The target is a cytoplasmic protein from Enterobacterales, and the sequence used here may be a single domain of it. The binder is a nanobody, a single antibody domain that reaches its target mainly through three loops, CDR1, CDR2 and CDR3. Everything that follows, complexes and verdicts alike, is computed; no assay has been run, so whether any of these designs really binds is unknown.

Target sequence: MQGADIQRIAIEAAERLPAAESSYPFGPAHQVYKVCGKVFLLLTVLRGVPIITLKCQPQQAELHRAIYPSITAGYHMNKQHWITVYPGDALSEGLIQQLVGDSYQQVVKGIPASRRPVWVG

Starting nanobody: QVQLVESGGALVQPGGSLRLSCAASGFTISDYILRWYRQAPGKEREWVAGMLSAIDFTSYEDSVKGRFTISRDDARNTVYLQMNSLKPEDTAVYYCNVEIYRDYWGQGTQVTVSS

Co-folded model of the target and the binder:
């Protein structure tokens, strides 16, 4: 799966999530999805390679890194809770959709219940 | 309540250095996007630098790359802007910003670069 496909699929998945908002808080090269001010998806180009970075539970992050050569620890300091997805042949559309949804849920769980997005339906 | 307080602005000569501080209260800086903006007289407020602390991601406006560095001290809940090789065009009021449910701003700190 190429980086442009990874990013397209991730954007489509994020756009379906309640109260998800995108912006470019660091300029046009870096697209960010947030829910209630907290980032759950970063889309950027690293050394010419389109990538995404997502929040992930530490045990799941370890598992994904063990299974998928193109999934690494997140960018620097919070490696336990973040993963970066590079282009790779073992990736599937369903996996990218799952990773985006899981990241969103991780972030929402850290928000006080009174301020969380309301699910409709 | 969310509060941001900038400090460290001063009058400095061209080529000099300053470090600005943004003390945050009411939230933990490691969870959010922190940014520095500046506004020169008669100009629109412009983005200077930004940080997503959770993954130590930083980004800079082109005119300040290599001269300015955004950093943090989680123990003090404080964001910094180290400004080196200062130029007269860096003269502005510098603002700290955080986006939570909306944008929150500090009061600003004046940086003046003049001989």
């Amino acid at each position: 799966m190429q980086g442009a496909d990874i990013q397209r699929i991730a954007i489509e998945a994020a756009e379906r999530l309640p109260a998800a908002e995108s912006s470019y808080p660091f300029g046009p090269a870096h697209q960010v999805y947030k829910v209630c001010g907290k980032v759950f998806l970063l889309l950027t180009v690293l050394r010419g390679v389109p990538i995404i970075t997502l929040k992930c539970q530490p045990q799941q992050a370890e598992l994904h890194r063990a299974i998928y050569p193109s999934i690494t620890a997140g960018y620097h300091m919070n490696k336990q809770h973040w993963i970066t997805v590079y282009p790779g042949d073992a990736l599937s559309e369903g996996l990218i959709q799952q990773l985006v949804g899981d990241s969103y849920q991780q972030v929402v769980k850290g928000i006080p219940a009174s301020r969380r997005p309301v699910w409709v339906g | 309540q969310v509060q941001l307080v900038e400090s460290g602005g001063a009058l400095v000569q061209p080529g000099g250095s300053l470090r600005l501080s943004c003390a945050a209260s009411g939230f933990t800086i490691s969870d959010y996007i922190l940014r520095w903006y500046r506004q020169a007289p008669g100009k629109e407020r412009e983005w200077v630098a930004g940080m997503l602390s959770a993954i130590d991601f930083t980004s800079y406006e082109d005119s300040v790359k290599g001269r300015f560095t955004i950093s943090r001290d989680d123990a003090r809940n404080t964001v910094y802007l180290q400004m080196n090789s200062l130029k007269p065009e860096d003269t502005a009021v510098y603002y700290c910003n955080v986006e939570i449910y909306r944008d929150y701003w500090g009061q600003g700190t004046q940086v003046t670069v003049s001989s």

Residues are numbered sequentially along each chain as shown, not by an antibody scheme. The target offers a mixed surface. Its greasy part includes Pro25 and Phe26 in a loop, Val39 and Trp82 in strands, and Tyr75 in another loop. Beside this lies a basic patch with Lys34 and Lys38, next to Cys36 and Gly37. In the starting model, the binder's CDR1 and CDR2 cover most of the greasy part: Ile33, Leu52 and Phe57 all meet target Phe26, while Ile55 packs against Tyr75 and Trp82. From CDR3, binder Glu99 forms a salt bridge with target Lys34. This starting design is the first reference.

Consider Asp31Asn in CDR1 together with Phe57Met in CDR2, a pair predicted to worsen binding. In the reference, binder Asp31 packs against target Lys38, and binder Phe57 sits among target Phe26, His30 and Tyr75. With both mutations the model no longer settles on a reliable placement, so no new contacts can be read. One plausible reason is that methionine gives up the aromatic ring that faced those target rings, but the two changes were never separated. The reference stays as it was.

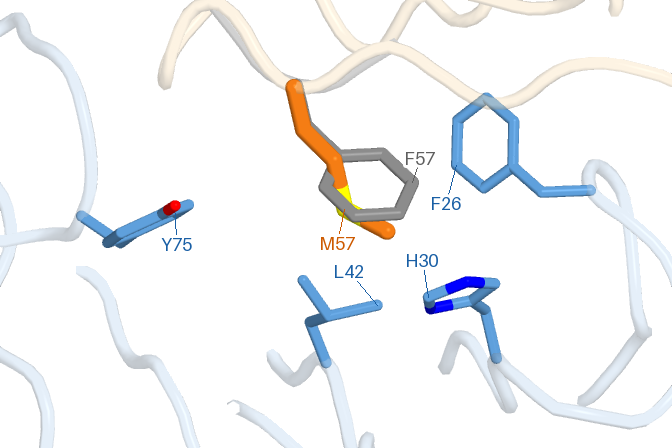
Phe57Met in the binder, with the old side chain in gray, the new one in orange, and target residues Phe26, His30, Leu42 and Tyr75 in blue. The close-ups each come from a single predicted structure, whose polar contacts are dashed; only those that persist from model to model count as bonds in the text.

If Leu52Ile is introduced into CDR2 of the binder, binding to the target should improve by a large margin, according to the model. Leu52 already packs on target Phe26 and Val39; Ile52 keeps both and adds Leu42. Elsewhere, binder Arg35 gains a hydrogen bond to the backbone of target Pro25. Leucine and isoleucine are equally greasy and equal in size, so the benefit probably comes from the different branching of the side chain, which seems to suit this greasy surface better. Ile52 is carried forward, and this design becomes the reference.

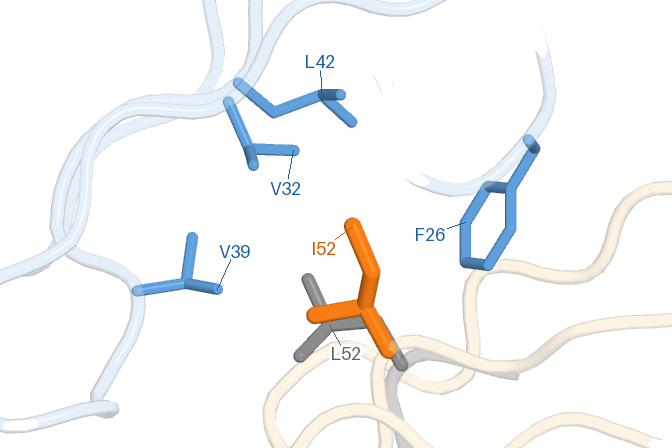
Leu52Ile in the binder, near target residues Phe26, Val32, Val39 and Leu42.

My guess, following the computation, is that Ile33Trp, Ala54Gln and Phe57Trp together weaken binding severely. In the reference, binder Ile33 packs on target Pro25, Phe26 and Val39. Ala54 makes a backbone hydrogen bond to Asn78 and packs on Trp82, and Phe57 contacts Phe26, His30, Leu42 and Tyr75. None of the three replacements has a dependable position in the new model. All three side chains are larger than those they replace, and I infer that the site has little room for the extra bulk, though the step cannot say which one matters most. The reference is unchanged.

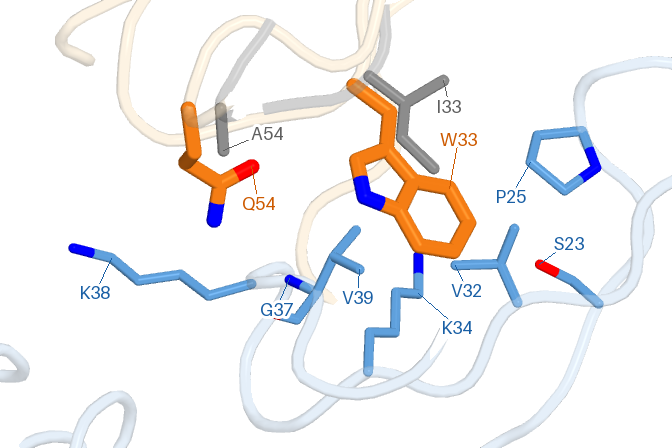
Ile33Trp and Ala54Gln in the binder, with target residues Ser23, Pro25, Val32, Lys34, Gly37, Lys38 and Val39.

The binding call for Tyr101Arg, in CDR3, is no real change. Tyr101 packs on target Cys36 in the reference, and Arg101 does the same in its place. A ring has become a long, positively charged chain, yet the contact survives, which fits the flat prediction. The mutation is not kept, and the reference retains Tyr101.

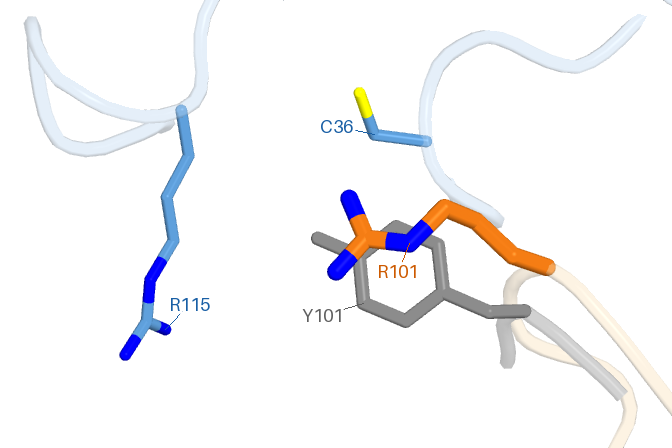
Tyr101Arg in the binder, near target residues Cys36 and Arg115.

Consider Asp56Gly in CDR2, which is expected to improve binding. Asp56 makes only slight contact with target Met77, and Gly56 makes equally slight contact with Tyr75 and His76. Contacts this thin do not explain the gain. The mutation removes a negative charge and an entire side chain, and either might help, but that is as far as the model goes. Gly56 is carried into the new reference.

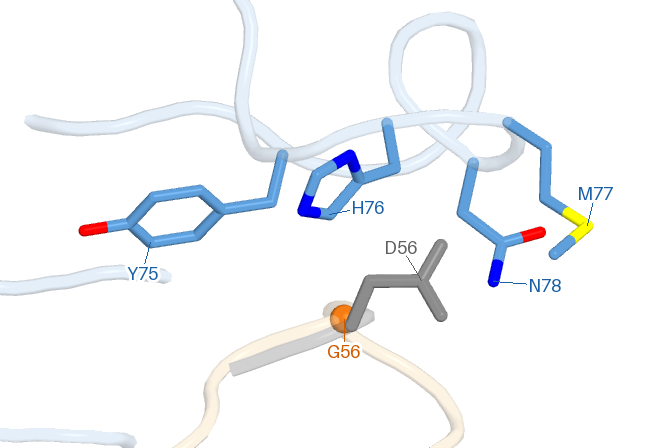
Asp56Gly in the binder, near target residues Tyr75, His76, Met77 and Asn78.

If Ile55Pro, Gly56Arg and Phe57Lys are introduced into the binder together, binding to the target is predicted to weaken greatly. All three lie side by side in CDR2. Ile55 packs on target Leu42, Thr53, Tyr75 and Trp82, Gly56 grazes Tyr75 and His76, and Phe57 holds its place among Phe26, His30, Leu42 and Tyr75. The model finds no trustworthy arrangement for the triple variant. A likely contributor is Lys57, which puts a charge where an aromatic ring had greasy neighbors, but the blame cannot be divided. The reference stands.

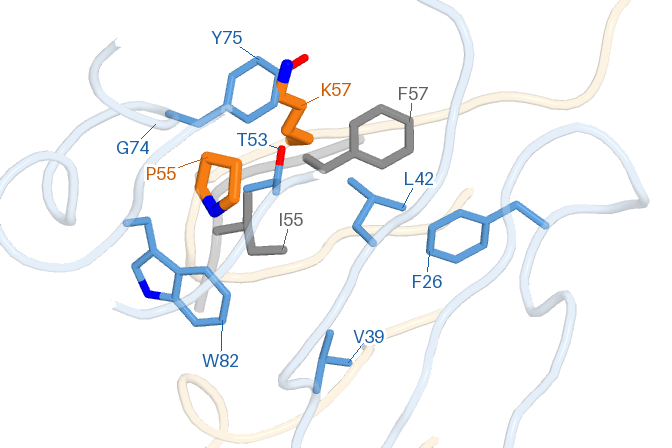
Ile55Pro and Phe57Lys in the binder, laid onto the earlier design's pose, with target residues Phe26, Val39, Leu42, Thr53, Gly74, Tyr75 and Trp82.

My guess from the modelling is that Gly50Ile, at the start of CDR2, weakens binding a great deal. Gly50 has no side chain and only just reaches target Phe26. With isoleucine there, the predicted complex loses its definition. Since this is a single mutation, the loss belongs to it, and added bulk in a tight spot is the simplest inference. Gly50 stays in the reference.

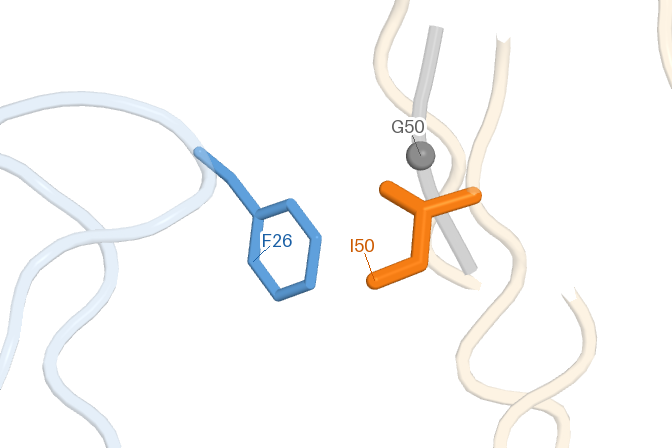
Gly50Ile in the binder, near target residue Phe26.

The binding call for Tyr32Asp with Glu99Asp is, again by prediction, about even. Tyr32, in CDR1, packs on target Gly37 and Lys38, whereas Asp32 forms a salt bridge with Lys34. In CDR3, Asp99 keeps the salt bridge to Lys34 that Glu99 made. Around them, binder Ile33 picks up packing on Lys34, while Ala54 loses its packing on Trp82. Acidic side chains suit a basic patch, but here the new salt bridge may simply offset the lost ring contacts. The pair is not adopted.

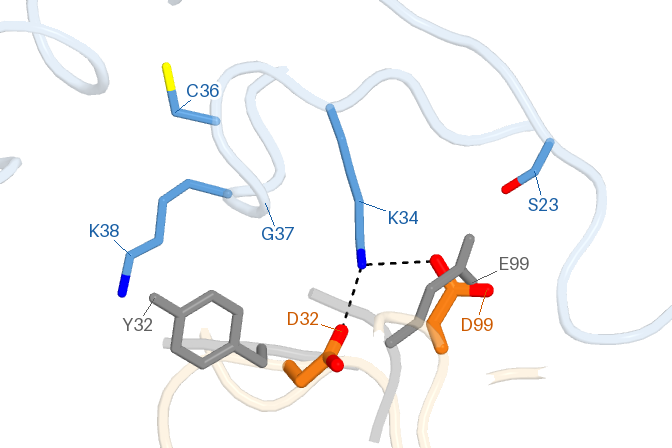
Tyr32Asp and Glu99Asp in the binder, with target residues Ser23, Lys34, Cys36, Gly37 and Lys38.

Consider Tyr32Phe, which is predicted to leave binding about where it was. The ring still packs on target Gly37 and Lys38, and binder Arg72 gains a contact with Met77. Only a hydroxyl has gone, so the inference is that this group contributes little here. The reference keeps Tyr32.

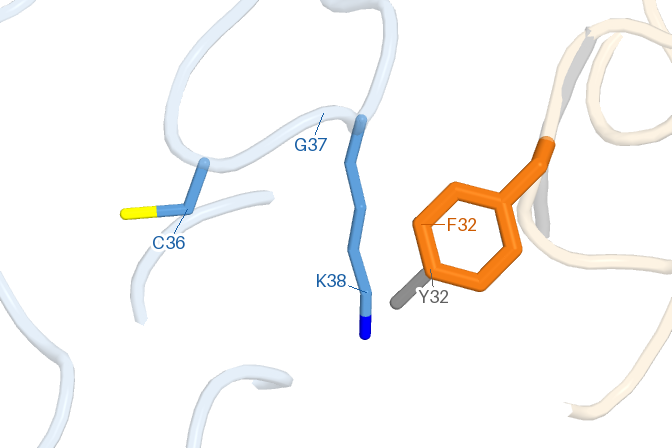
Tyr32Phe in the binder, near target residues Cys36, Gly37 and Lys38.

If Gly50Lys is introduced into the binder, the model expects binding to the target to weaken sharply. The starting point is the same bare glycine beside target Phe26, and once more no reliable complex emerges. Lysine is long and charged where isoleucine was greasy, so the feature the two share, a sizable side chain, is the better explanation. Gly50 remains.

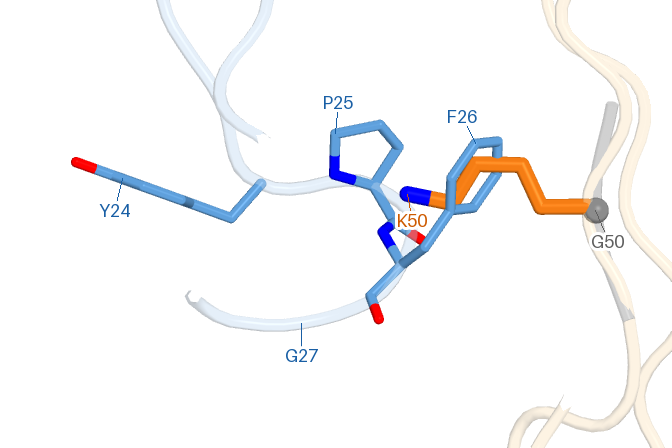
Gly50Lys in the binder, laid onto the earlier design's pose, near target residues Tyr24, Pro25, Phe26 and Gly27.

My guess, on the model's evidence, is that Phe57Tyr together with Tyr101Ile strengthens binding. Tyr57 preserves all of Phe57's packing, on target Phe26, His30, Leu42 and Tyr75, and adds a hydrogen bond to His30. In CDR3, Tyr101 was only brushing Arg115, and Ile101 only brushes Glu21 and Gly37. The neighboring Ile100 gains a backbone hydrogen bond to Lys34. An aromatic ring that also carries a polar group seems well matched to greasy neighbors plus a histidine, but the two mutations arrived together and the gain cannot be assigned to either. Both enter the new reference.

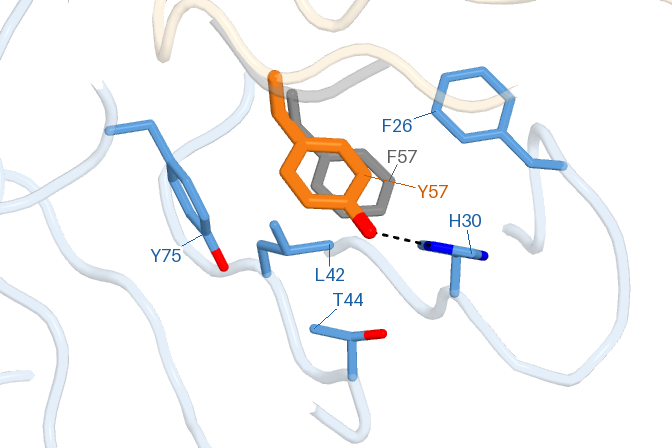
Phe57Tyr in the binder, with target residues Phe26, His30, Leu42, Thr44 and Tyr75.

The binding call for Arg35Gly with Ile52Leu is a large predicted loss. Arg35, in CDR1, hydrogen-bonds to the backbone of target Pro25 and packs on Pro25 and Phe26, and Ile52 packs on Phe26, Val39 and Leu42. The model cannot place the double variant with any assurance. Glycine has no side chain with which to replace arginine's contacts, which probably hurts, while Ile52Leu restores the leucine of the starting design. The step does not separate the two, and the reference holds.

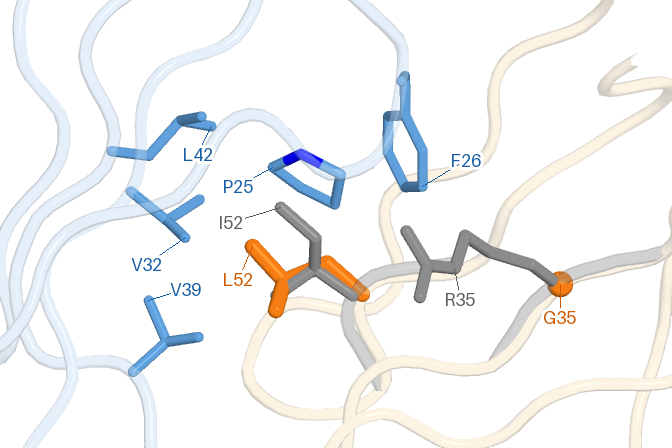
Arg35Gly and Ile52Leu in the binder, laid onto the earlier design's pose, with target residues Pro25, Phe26, Val32, Val39 and Leu42.

Consider Ile29Val, Arg35Lys and Ile101Arg, a trio predicted to improve binding. Position 29, in CDR1, has no steady contact with the target before or after. Lys35 reproduces what Arg35 did, hydrogen-bonding to the backbone of target Pro25 and packing on Pro25 and Phe26. The visible change is at position 101, where Ile101 merely grazed Glu21 and Gly37 while Arg101 forms a salt bridge with Glu21. Opposite charges make that a natural candidate for the gain, though no variant isolates it. All three mutations are carried forward.

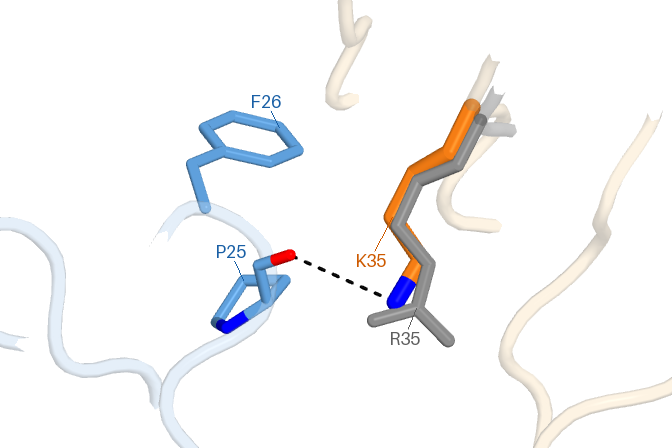
Arg35Lys in the binder, near target residues Pro25 and Phe26.

If Tyr57Glu and Arg101Tyr are introduced into the binder, binding to the target is expected to weaken heavily. Here the model does give a readable complex. Glu57 hydrogen-bonds to target His30, Tyr75 and His76 and packs on those three and Leu42, but it loses Phe26. Tyr101 packs on Cys36, and the salt bridge to Glu21 is gone. Farther off, Ala54 gains packing on Trp82, while Ile55 loses Tyr75, Glu99 loses a hydrogen bond to Ser23, and Ile100 loses its backbone hydrogen bond to Lys34. Extra hydrogen bonds evidently do not compensate in the prediction, perhaps because a charged side chain has replaced an aromatic one in a largely greasy setting. The reference is retained.

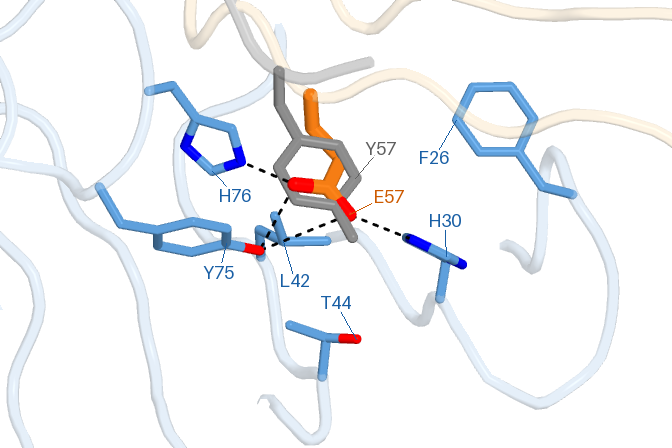
Tyr57Glu in the binder, with target residues Phe26, His30, Leu42, Thr44, Tyr75 and His76.

My guess, in line with the computation, is that Ser53Asp, Ile55Leu and Gly56Leu together weaken binding strongly. Ser53 has a faint contact with target Asn78 that Asp53 does not keep. Leu55 still packs on Leu42, Thr53 and Trp82, but exchanges Tyr75 for Met77, and Leu56 also packs on Met77. Ala54 gains packing on Trp82. Meanwhile Lys35 loses its hydrogen bond and packing at Pro25, and Ile52 loses Leu42. The added greasy contact at Met77 comes with losses elsewhere in the interface, and the step cannot say which mutation is responsible. None is kept.

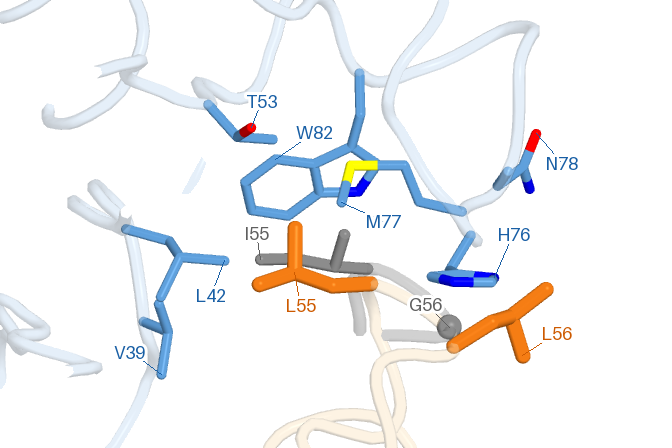
Ile55Leu and Gly56Leu in the binder, with target residues Val39, Leu42, Thr53, His76, Met77, Asn78 and Trp82.

The binding call for Leu34Ile, in CDR1, is a large loss in the prediction. Leu34 barely reaches target Phe26, and Ile34 has no steady contact at all. At a distance, the backbone hydrogen bond from Ile100 to Lys34 and the salt bridge from Arg101 to Glu21 both disappear. The change keeps size and greasiness and alters only the branching, so the effect may be indirect, through the shape of the binder itself; the direct contacts do not account for it. Leu34 stays.

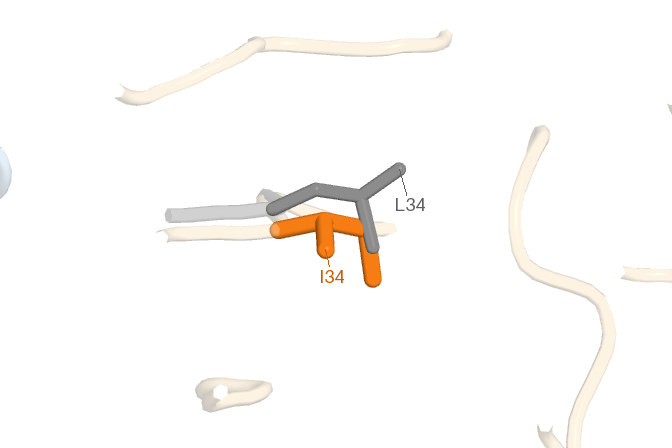
Leu34Ile in the binder, where no target residue is close enough to be drawn.

Consider Gly50Asn, which is predicted to worsen binding considerably. Gly50 again has only its light touch on target Phe26, and the asparagine variant yields no dependable complex. Asparagine is polar and uncharged, unlike either isoleucine or lysine, so the most economical inference is still that any added side chain is poorly tolerated here. The reference keeps glycine.

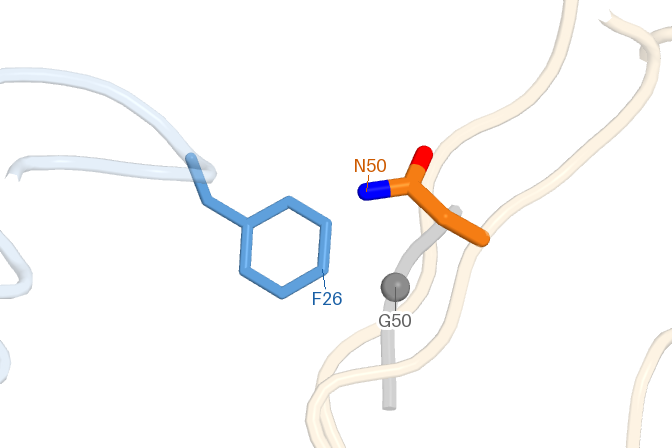
Gly50Asn in the binder, near target residue Phe26.

If Ser53Asp alone is introduced into the binder, binding to the target will, by the model's reckoning, weaken substantially. Ser53 does no more than graze target Asn78, and with Asp53 the predicted placement becomes unreliable. So this mutation is damaging by itself, and the earlier triple containing it says little about Leu55 or Leu56. The added negative charge may be the problem, but the slight contact does not explain so large an effect. Ser53 is retained.

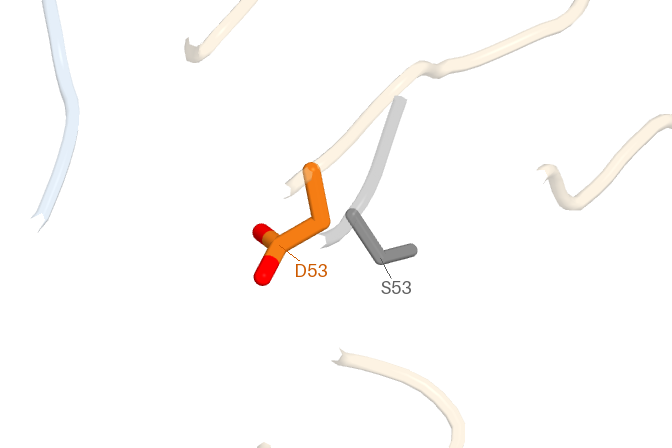
Ser53Asp in the binder, where no target residue is close enough to be drawn.

The run ends with the reference set by Ile29Val, Arg35Lys and Ile101Arg as the best design overall, predicted to be far better than the start. It differs from the starting nanobody by Ile29Val, Arg35Lys, Leu52Ile, Asp56Gly, Phe57Tyr and Tyr101Arg.

Final nanobody: QVQLVESGGALVQPGGSLRLSCAASGFTVSDYILKWYRQAPGKEREWVAGMISAIGYTSYEDSVKGRFTISRDDARNTVYLQMNSLKPEDTAVYYCNVEIRRDYWGQGTQVTVSS

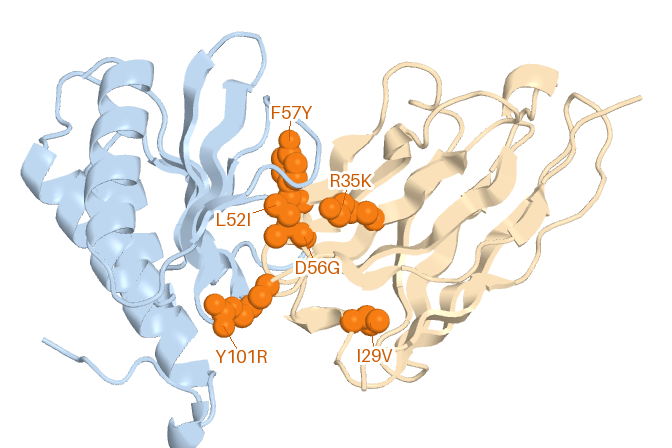
The whole final complex, with the target in pale blue, the binder in pale orange, and the side chains that differ from the start as orange spheres.

What the predictions favor for this target is a greasy, closely fitted center with matched charges around it. The center is carried by binder Ile33, Ile52, Ile55 and Tyr57, which cover target Phe26, Val39, Leu42, Tyr75 and Trp82. Position 52 has the clearest evidence, since isoleucine beat leucine as a lone change. Position 57 appears to want an aromatic ring of moderate size, and tyrosine adds a hydrogen bond to target His30; methionine, tryptophan, lysine and glutamate all fared worse there, though always alongside other mutations. Tryptophan at 33, and proline or leucine at 55, also appeared only in losing combinations, so the case against them is weaker.

Around the center, position 35 needs a long basic side chain, arginine or lysine, to reach the backbone of target Pro25. Acidic residues suit the basic patch: Glu99 pairs with Lys34, and Asp31 pairs with Lys38 in the final model. Position 32 is tolerant, with phenylalanine making little difference and aspartate also neutral when paired with Glu99Asp. Position 101 is forgiving too, but arginine becomes attractive when it can pair with target Glu21.

The firmest warnings concern residues that hardly touch the target. Position 50 should stay glycine, since three quite different side chains each failed there alone. Leu34 and Ser53 should also be left as they are, given the large predicted losses from Leu34Ile and Ser53Asp. At position 56, losing the aspartate side chain for glycine helped, while larger replacements were seen only in losing groups. A small contact, in short, is no sign that a position is free to change.